Interviewer: The target is an archaeal (2Fe-2S)-binding protein, or possibly one domain of it. Its site combines cysteine-bearing loops with a methionine-rich helix.

The target sequence is: MAKVYIINDDKWVDVPDGENLGKLDGQSSILFACHEGVCGSCLSHIVEGKENLEEPSDYEKQMLEMMGASEDQRLLCITKIKGGEVKVKQ

The starting binder, a nanobody, is: EVQLVESGGGQVETGGSLRLSCQASGSLDSFRILAWFRQRPGKEREFVATIFVRYNFPTYGSSVKGRFTISRDNAKSTVYLQMNSLKPEDTAVYYCYAKAKYSQSWGQGTQVTVSS

Predicted complex (target, then binder):
């Protein structure tokens, strides 16, 4: 089981290894809506454990650029966690 | 804390138009994302339209594409949603949303009711 620490909520949420972080929807204060990477609601800072995430797809990279995202941000709804621990903040 | 205030909601017949406004208490250029969401009766809140501020690039939910237009006026610190060809399915509370680098804000919502 991978673990995601939600800094905004001061809590850990378990997710299966290899799972899409859209699974956090309804389990934290992180906002999800479209689940397609087009609305930007799930855009979050990766504070620790970036190496535990799959690299962004070409599509995610394009959307992050269009949003003006910082280097430490990912679209969680289209991000997969390989395993281990990740800390995120919105 | 930035405040967002929506206006322009109301009742309209099918096929009609409305323009929603959302005034921000600060500059729109301080945000990364400006958006409209809605919550239809008995449904989860859903994405309607977004402007990515950096490139002024809009995206739309599939159910509103071609009918709704998001825009902004920086001088007035205001975001707009022009809603054309309205359908009863568009009946919802519409919320203005803004996301900055480290924060996000919601308006209180404005009701749109589309009658048959």

Numbering runs sequentially along each chain. What are the comparisons based on?

Designer: All structures and outcomes here are computed predictions about the interface, not measurements. Each step is compared with the working design, the best one so far.

Interviewer: What do the binder replacements R32W+Y97N do?

Designer: They rank far lower. In the start, CDR1's R32 hydrogen-bonds to target S70, and CDR3's Y97 rests against target L31. Tryptophan brings rigid bulk to a polar contact and asparagine removes a ring, but the variant cannot be placed reliably, so its contacts are unknown.

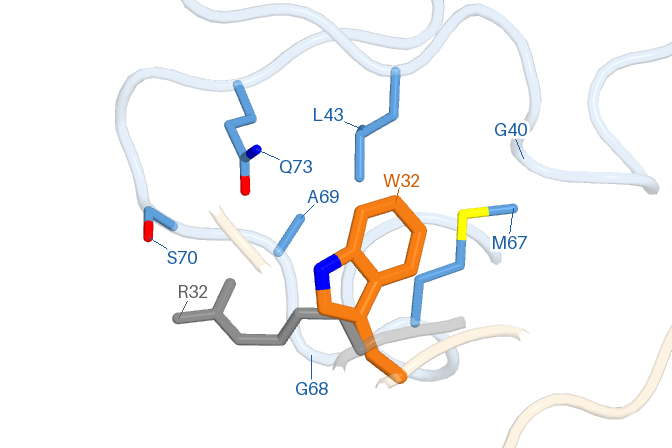
Binder R32W near target M67, G68 and S70, with the old side chain gray, the new one orange and target residues blue. Only one of the repeated predictions is pictured each time, with dashes for its possible hydrogen bonds; some don't hold up in repeat predictions, and the text doesn't count them.

Interviewer: What about R32K+T50Q?

Designer: It is a much poorer predicted binder, with no dependable pose. Lysine keeps the charge at 32. In CDR2, T50 touches target C39 and hydrogen-bonds to its backbone, and the longer glutamine may not fit there, though either replacement could be responsible.

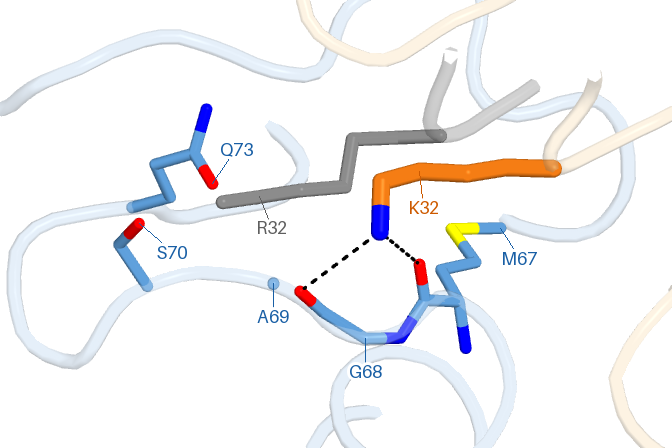
Binder R32K near target G68, S70 and Q73.

Interviewer: And Y55R+F57W, both in CDR2?

Designer: That is expected to hurt greatly. Both original rings lie against target M66, and Y55 also hydrogen-bonds to target E65. A charged chain and a larger ring may disrupt this cover over the methionine, but the new arrangement is uncertain.

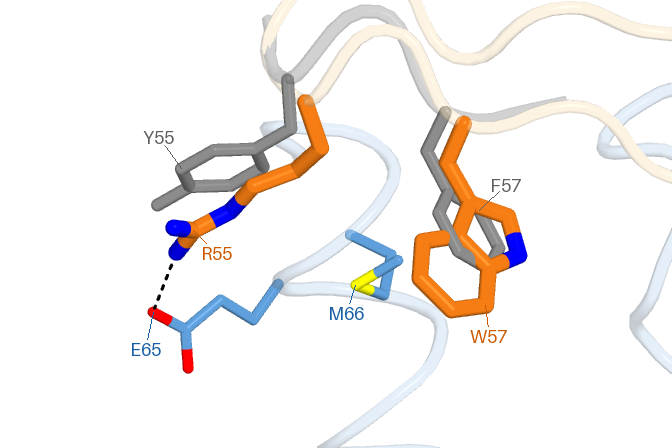
Binder Y55R+F57W with target E65 and M66.

Interviewer: How does F52R+Y102L fare?

Designer: It ranks far lower. CDR2's F52 nestles among target M63, M66 and M67, while CDR3's Y102 touches target H45. No trustworthy pose emerges, though putting a charge among methionines is plausibly costly.

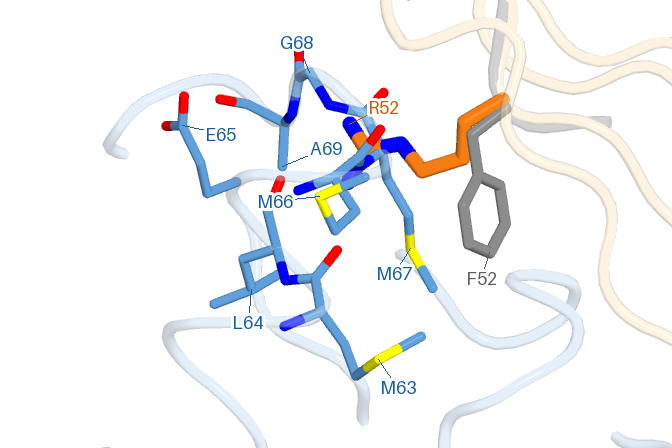
Binder F52R, overlaid on the earlier design's pose, with target M63, M66 and M67.

Interviewer: What happens with R54H+Y102P?

Designer: It is computed to be strongly unfavorable. Histidine shortens the CDR2 side chain that reaches target G68, and proline replaces the ring beside target H45 while constraining the backbone. The model cannot settle on a placement, so the cause stays open.

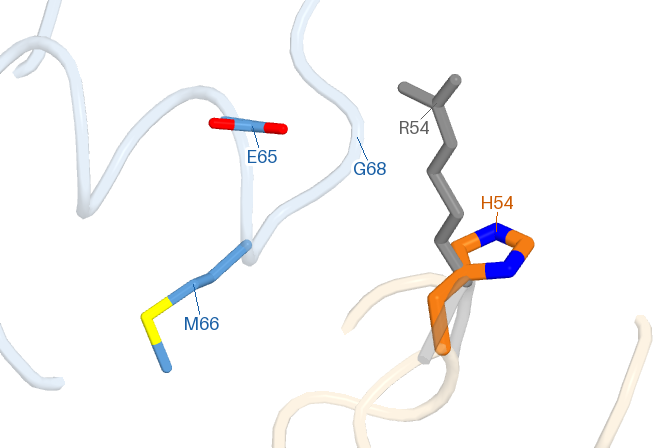
Binder R54H near target E65, M66 and G68.

Interviewer: And R32K+Y55M?

Designer: It ranks lower. K32 keeps the hydrogen bond to target S70 and adds bonds to Q73 and the G68 backbone. M55 still touches target M66 but loses tyrosine's bond to E65. That loss may outweigh lysine's gains, although the two are not separated here.

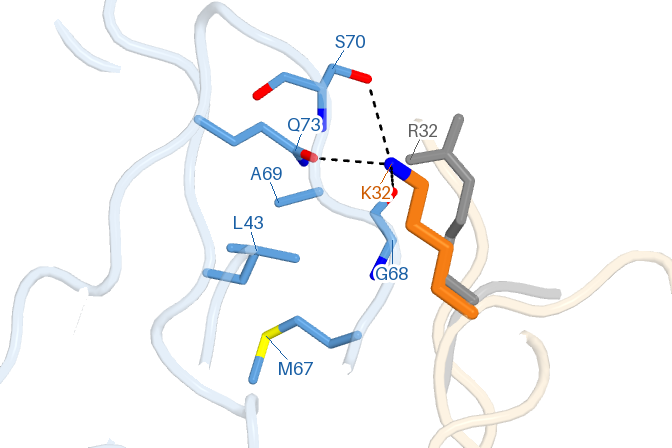
Binder R32K with target G68, S70 and Q73.

Interviewer: What does R54Y+K99S do?

Designer: It is expected to hurt badly, and its pose is unresolved. CDR3's K99 hydrogen-bonds to the target backbone at S41 and L43, which serine is probably too short to reach. Tyrosine also removes the positive charge beside target G68.

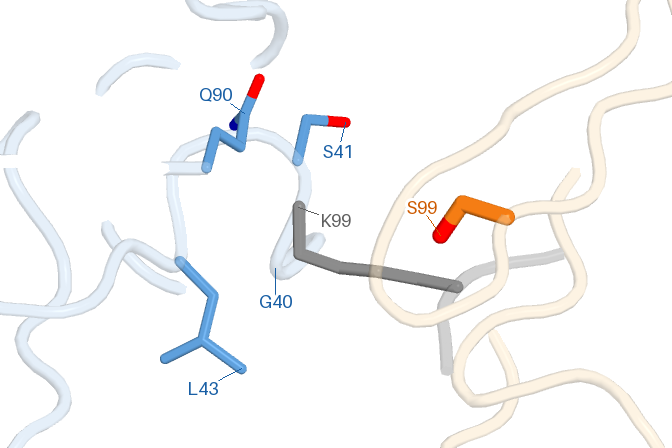
Binder K99S near target G40, S41 and L43.

Interviewer: How about F52T+Y102M?

Designer: That makes a far poorer predicted binder. Threonine offers the target's methionines much less surface than phenylalanine, and the ring against target H45 goes too. The new contacts cannot be read reliably.

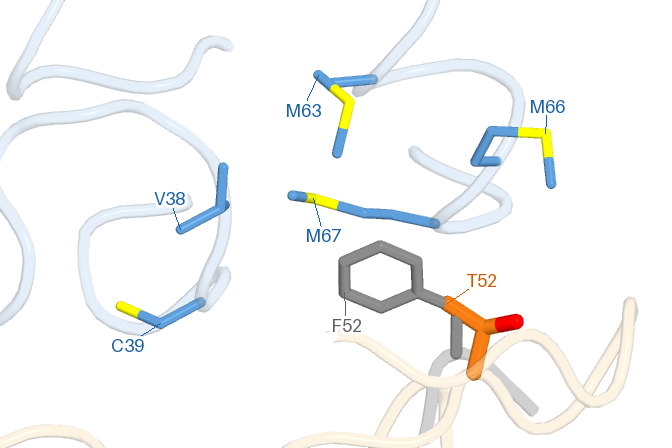
Binder F52T, overlaid on the earlier design's pose, with target M63, M66 and M67.

Interviewer: And F52N alone?

Designer: It ranks far lower, with no credible placement. This isolates position 52, and suggests that a small polar amide cannot stand in for a ring against the target's nonpolar, sulfur-bearing side chains.

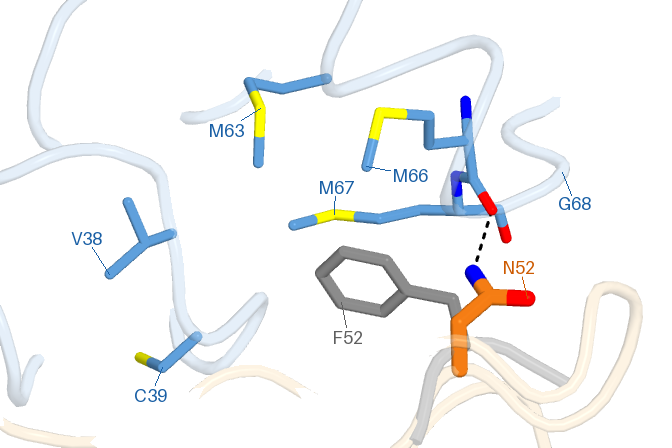
Binder F52N near target V38, M63, M66 and M67.

Interviewer: What about F52L+Y55V?

Designer: It is computed to be very unfavorable. Both new residues are nonpolar, but the rings facing the target's methionines are gone, as is the hydroxyl that bonds to E65. Nonpolar character alone may not be enough, though the pose is too uncertain to confirm that.

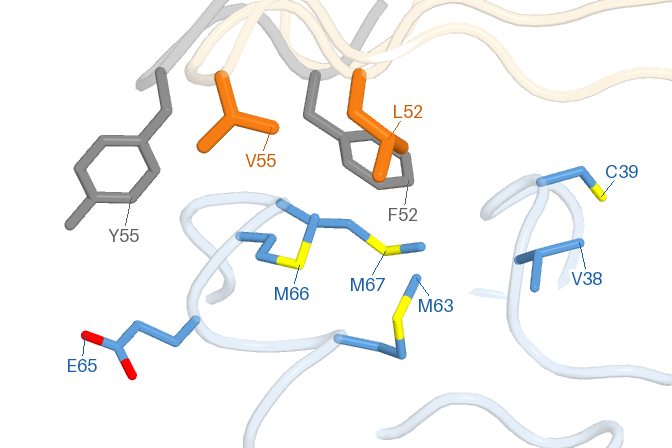
Binder F52L+Y55V with target M63, E65, M66 and M67.

Interviewer: How does R32N fare?

Designer: It ranks higher and becomes the working design. Arginine's hydrogen bond to target S70 gives way to asparagine's bonds to the backbone of M67 and G68. A short amide seems to suit the exposed backbone where the target's helix ends.

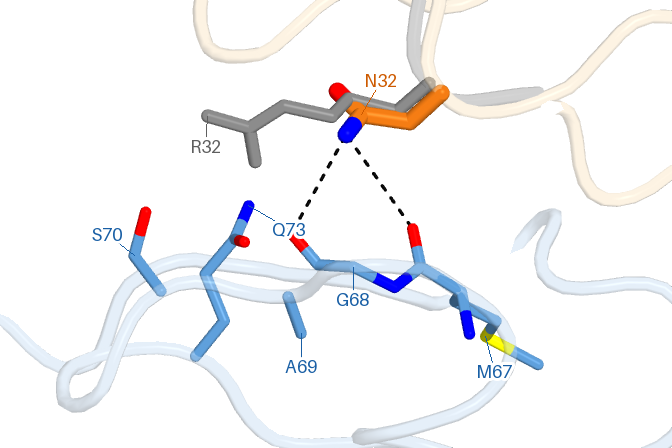
Binder R32N near target M67, G68 and S70.

Interviewer: What does Y97R do?

Designer: It is expected to hurt. Arginine touches target L31, as tyrosine does, but other binder residues lose contacts: T50 its packing against C39, R54 its touch on G68, and K99 its bond to the L43 backbone. The ring may help seat the wider interface, and Y97 stays.

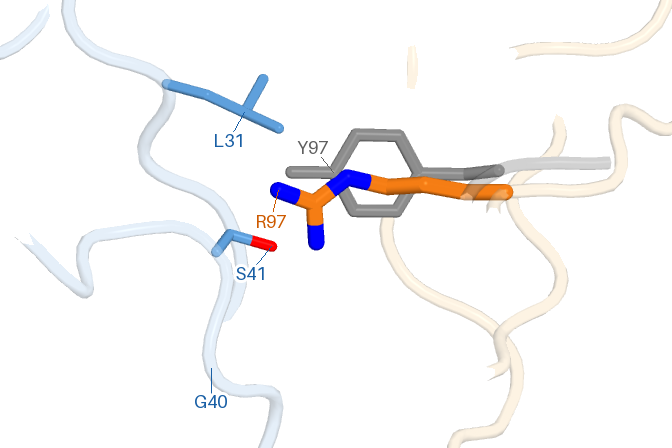
Binder Y97R near target L31, G40 and S41.

Interviewer: And R54K+T59L, in CDR2?

Designer: That is a far better predicted binder, and both replacements carry forward. In the working design R54 has a salt bridge to target E65, which lysine keeps while letting go of G68. Leucine trades threonine's bond to the target's V38 backbone for contact with M63, plausibly extending the nonpolar cover over the helix.

Elsewhere, binder I33 moves from target G40 to C39 and M67, and framework F37 gains target C34, while binder F47 and T50 stop pressing against C39. Neither replacement can be credited alone.

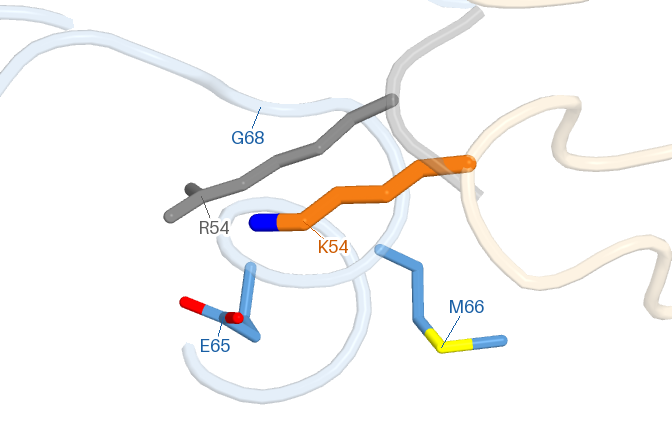
Binder R54K near target E65, M66 and G68.

Interviewer: What happens with K99P+Y102F?

Designer: It ranks far lower and leaves the placement in doubt. K99 now lies against target G40, while Y102 has no consistent contact. That makes proline, which can distort CDR3, the likelier cause, but this is only an inference.

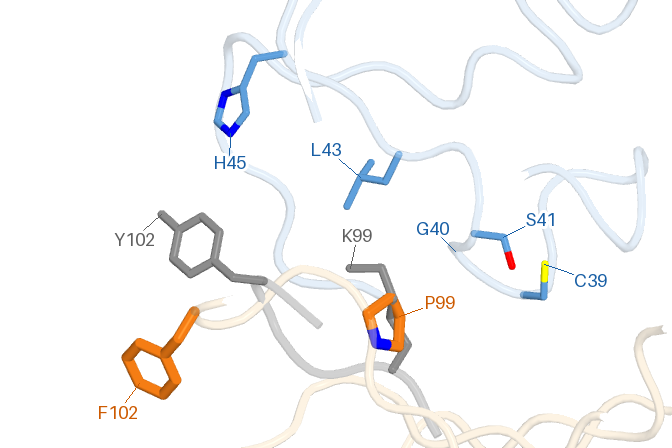
Binder K99P+Y102F with target G40, S41, L43 and H45.

Interviewer: And K99R by itself?

Designer: It is computed to be strongly unfavorable. Where lysine touches target G40, arginine bonds to the G40 and L43 backbones and leans on L43. Binder N32 and F47 also gain packing against target M67 and C34, respectively. However, binder L59 loses target M63, and binder Q104 loses its bond to S41. In this design, those losses may matter more.

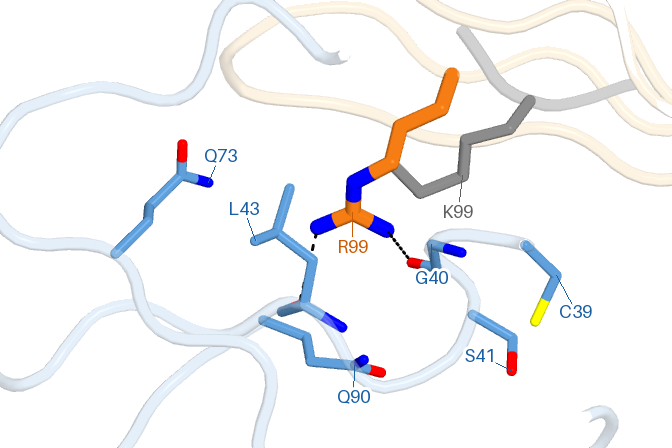
Binder K99R near target G40, S41 and L43.

Interviewer: How about N32Y+Y55M?

Designer: It is a much poorer predicted binder, without a reliable pose. A bulky ring replaces the amide bonded to the target's M67 backbone, and methionine lacks the hydroxyl that Y55 offers to E65. Either could contribute.

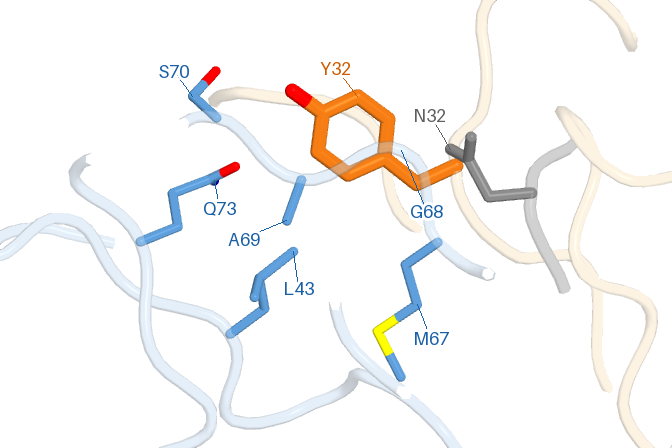
Binder N32Y near target M67, G68 and S70.

Interviewer: What does N32R+I33V do in CDR1?

Designer: It is expected to help, and becomes the working design. The restored arginine bonds to the target backbone at G68, where asparagine uses M67. The smaller valine keeps target C39 but gives up M67, and binder T50 gains a bond to the target's V38 backbone. Since asparagine ranks above arginine in the starting design, the preference at 32 may depend on its neighbors, or valine may supply the gain.

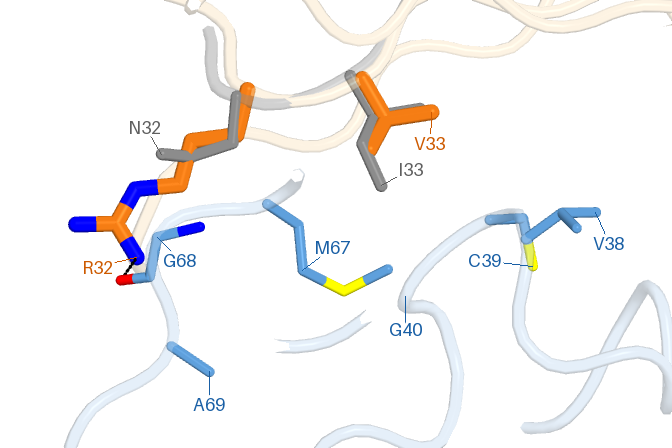
Binder N32R+I33V with target V38, C39, M67 and G68.

Interviewer: And R32K+F52L?

Designer: It ranks far lower, and no clear pose emerges. Lysine shortens the side chain bonded to target G68, and leucine removes a ring that now touches target V38 as well as M63, M66 and M67. Losing that ring is the likelier cause, given the other steps at 52.

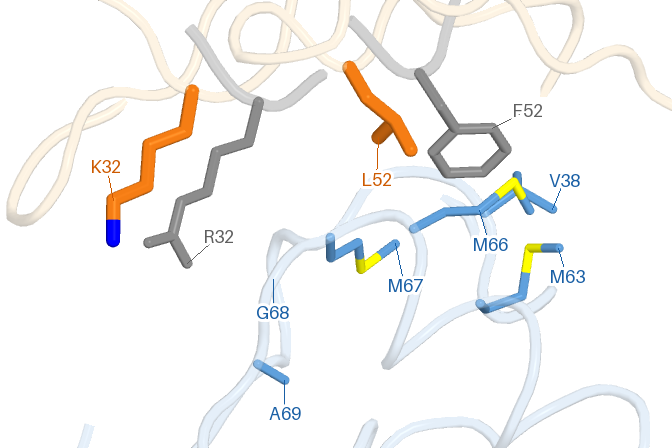
Binder R32K+F52L with target V38, M63, M66, M67 and G68.

Interviewer: What about F31Q+K99R?

Designer: It ranks about the same, so the working design stays. Neither residue at CDR1 position 31 holds a lasting target contact, and R99 swaps lysine's touch on target G40 for a bond to its backbone. The large penalty seen earlier with K99R is absent, perhaps through F31Q or the other CDR1 changes, but the contacts do not explain it.

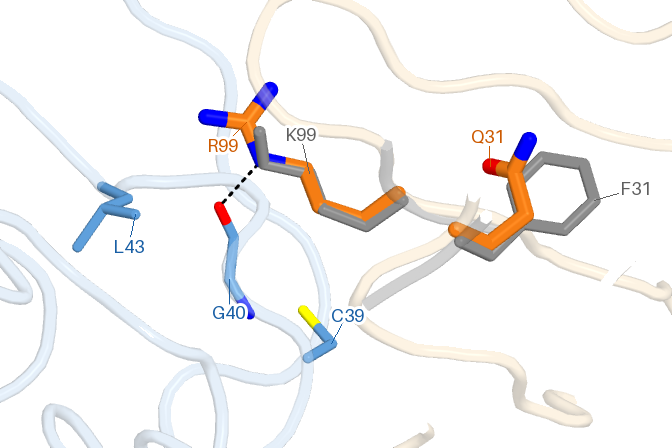
Binder F31Q+K99R with target C39, G40 and L43.

Interviewer: Which design ranks highest overall?

Designer: The one carrying I33V+R54K+T59L, with position 32 back at arginine. It is a far better predicted binder than the start, and its interface is modelled with confidence.

Its sequence is: EVQLVESGGGQVETGGSLRLSCQASGSLDSFRVLAWFRQRPGKEREFVATIFVKYNFPLYGSSVKGRFTISRDNAKSTVYLQMNSLKPEDTAVYYCYAKAKYSQSWGQGTQVTVSS

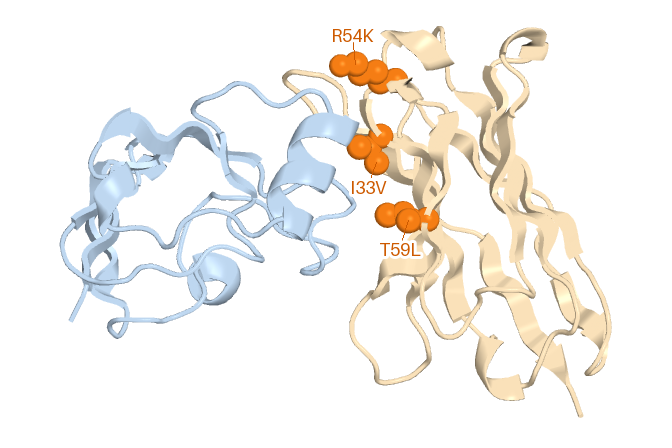
The whole final complex, with the target pale blue, the binder pale orange and the side chains of I33V+R54K+T59L as orange spheres.

Interviewer: So what does this target want from a binder?

Designer: The predictions favor nonpolar cover over the target's methionines, centered on the binder's aromatic F52, with Y55 and F57 against M66 and L59 against M63. Target E65 takes a salt bridge from K54 and a hydrogen bond from Y55.

Along the target's loops, they favor nonpolar contact from binder V33 and the framework rings F37, F47 and W106, with K99 beside target G40. Binder T50, Y97 and Q104 supply hydrogen bonds to the target backbone, as does arginine or asparagine at 32.

They disfavor losing the ring at 52 or replacing Y97 with arginine. Less certainly, since these replacements come in pairs, they also disfavor rings at 32, losing Y55, and proline in CDR3. Extra hydrogen bonds are not necessarily expected to help when they come at the cost of contacts elsewhere.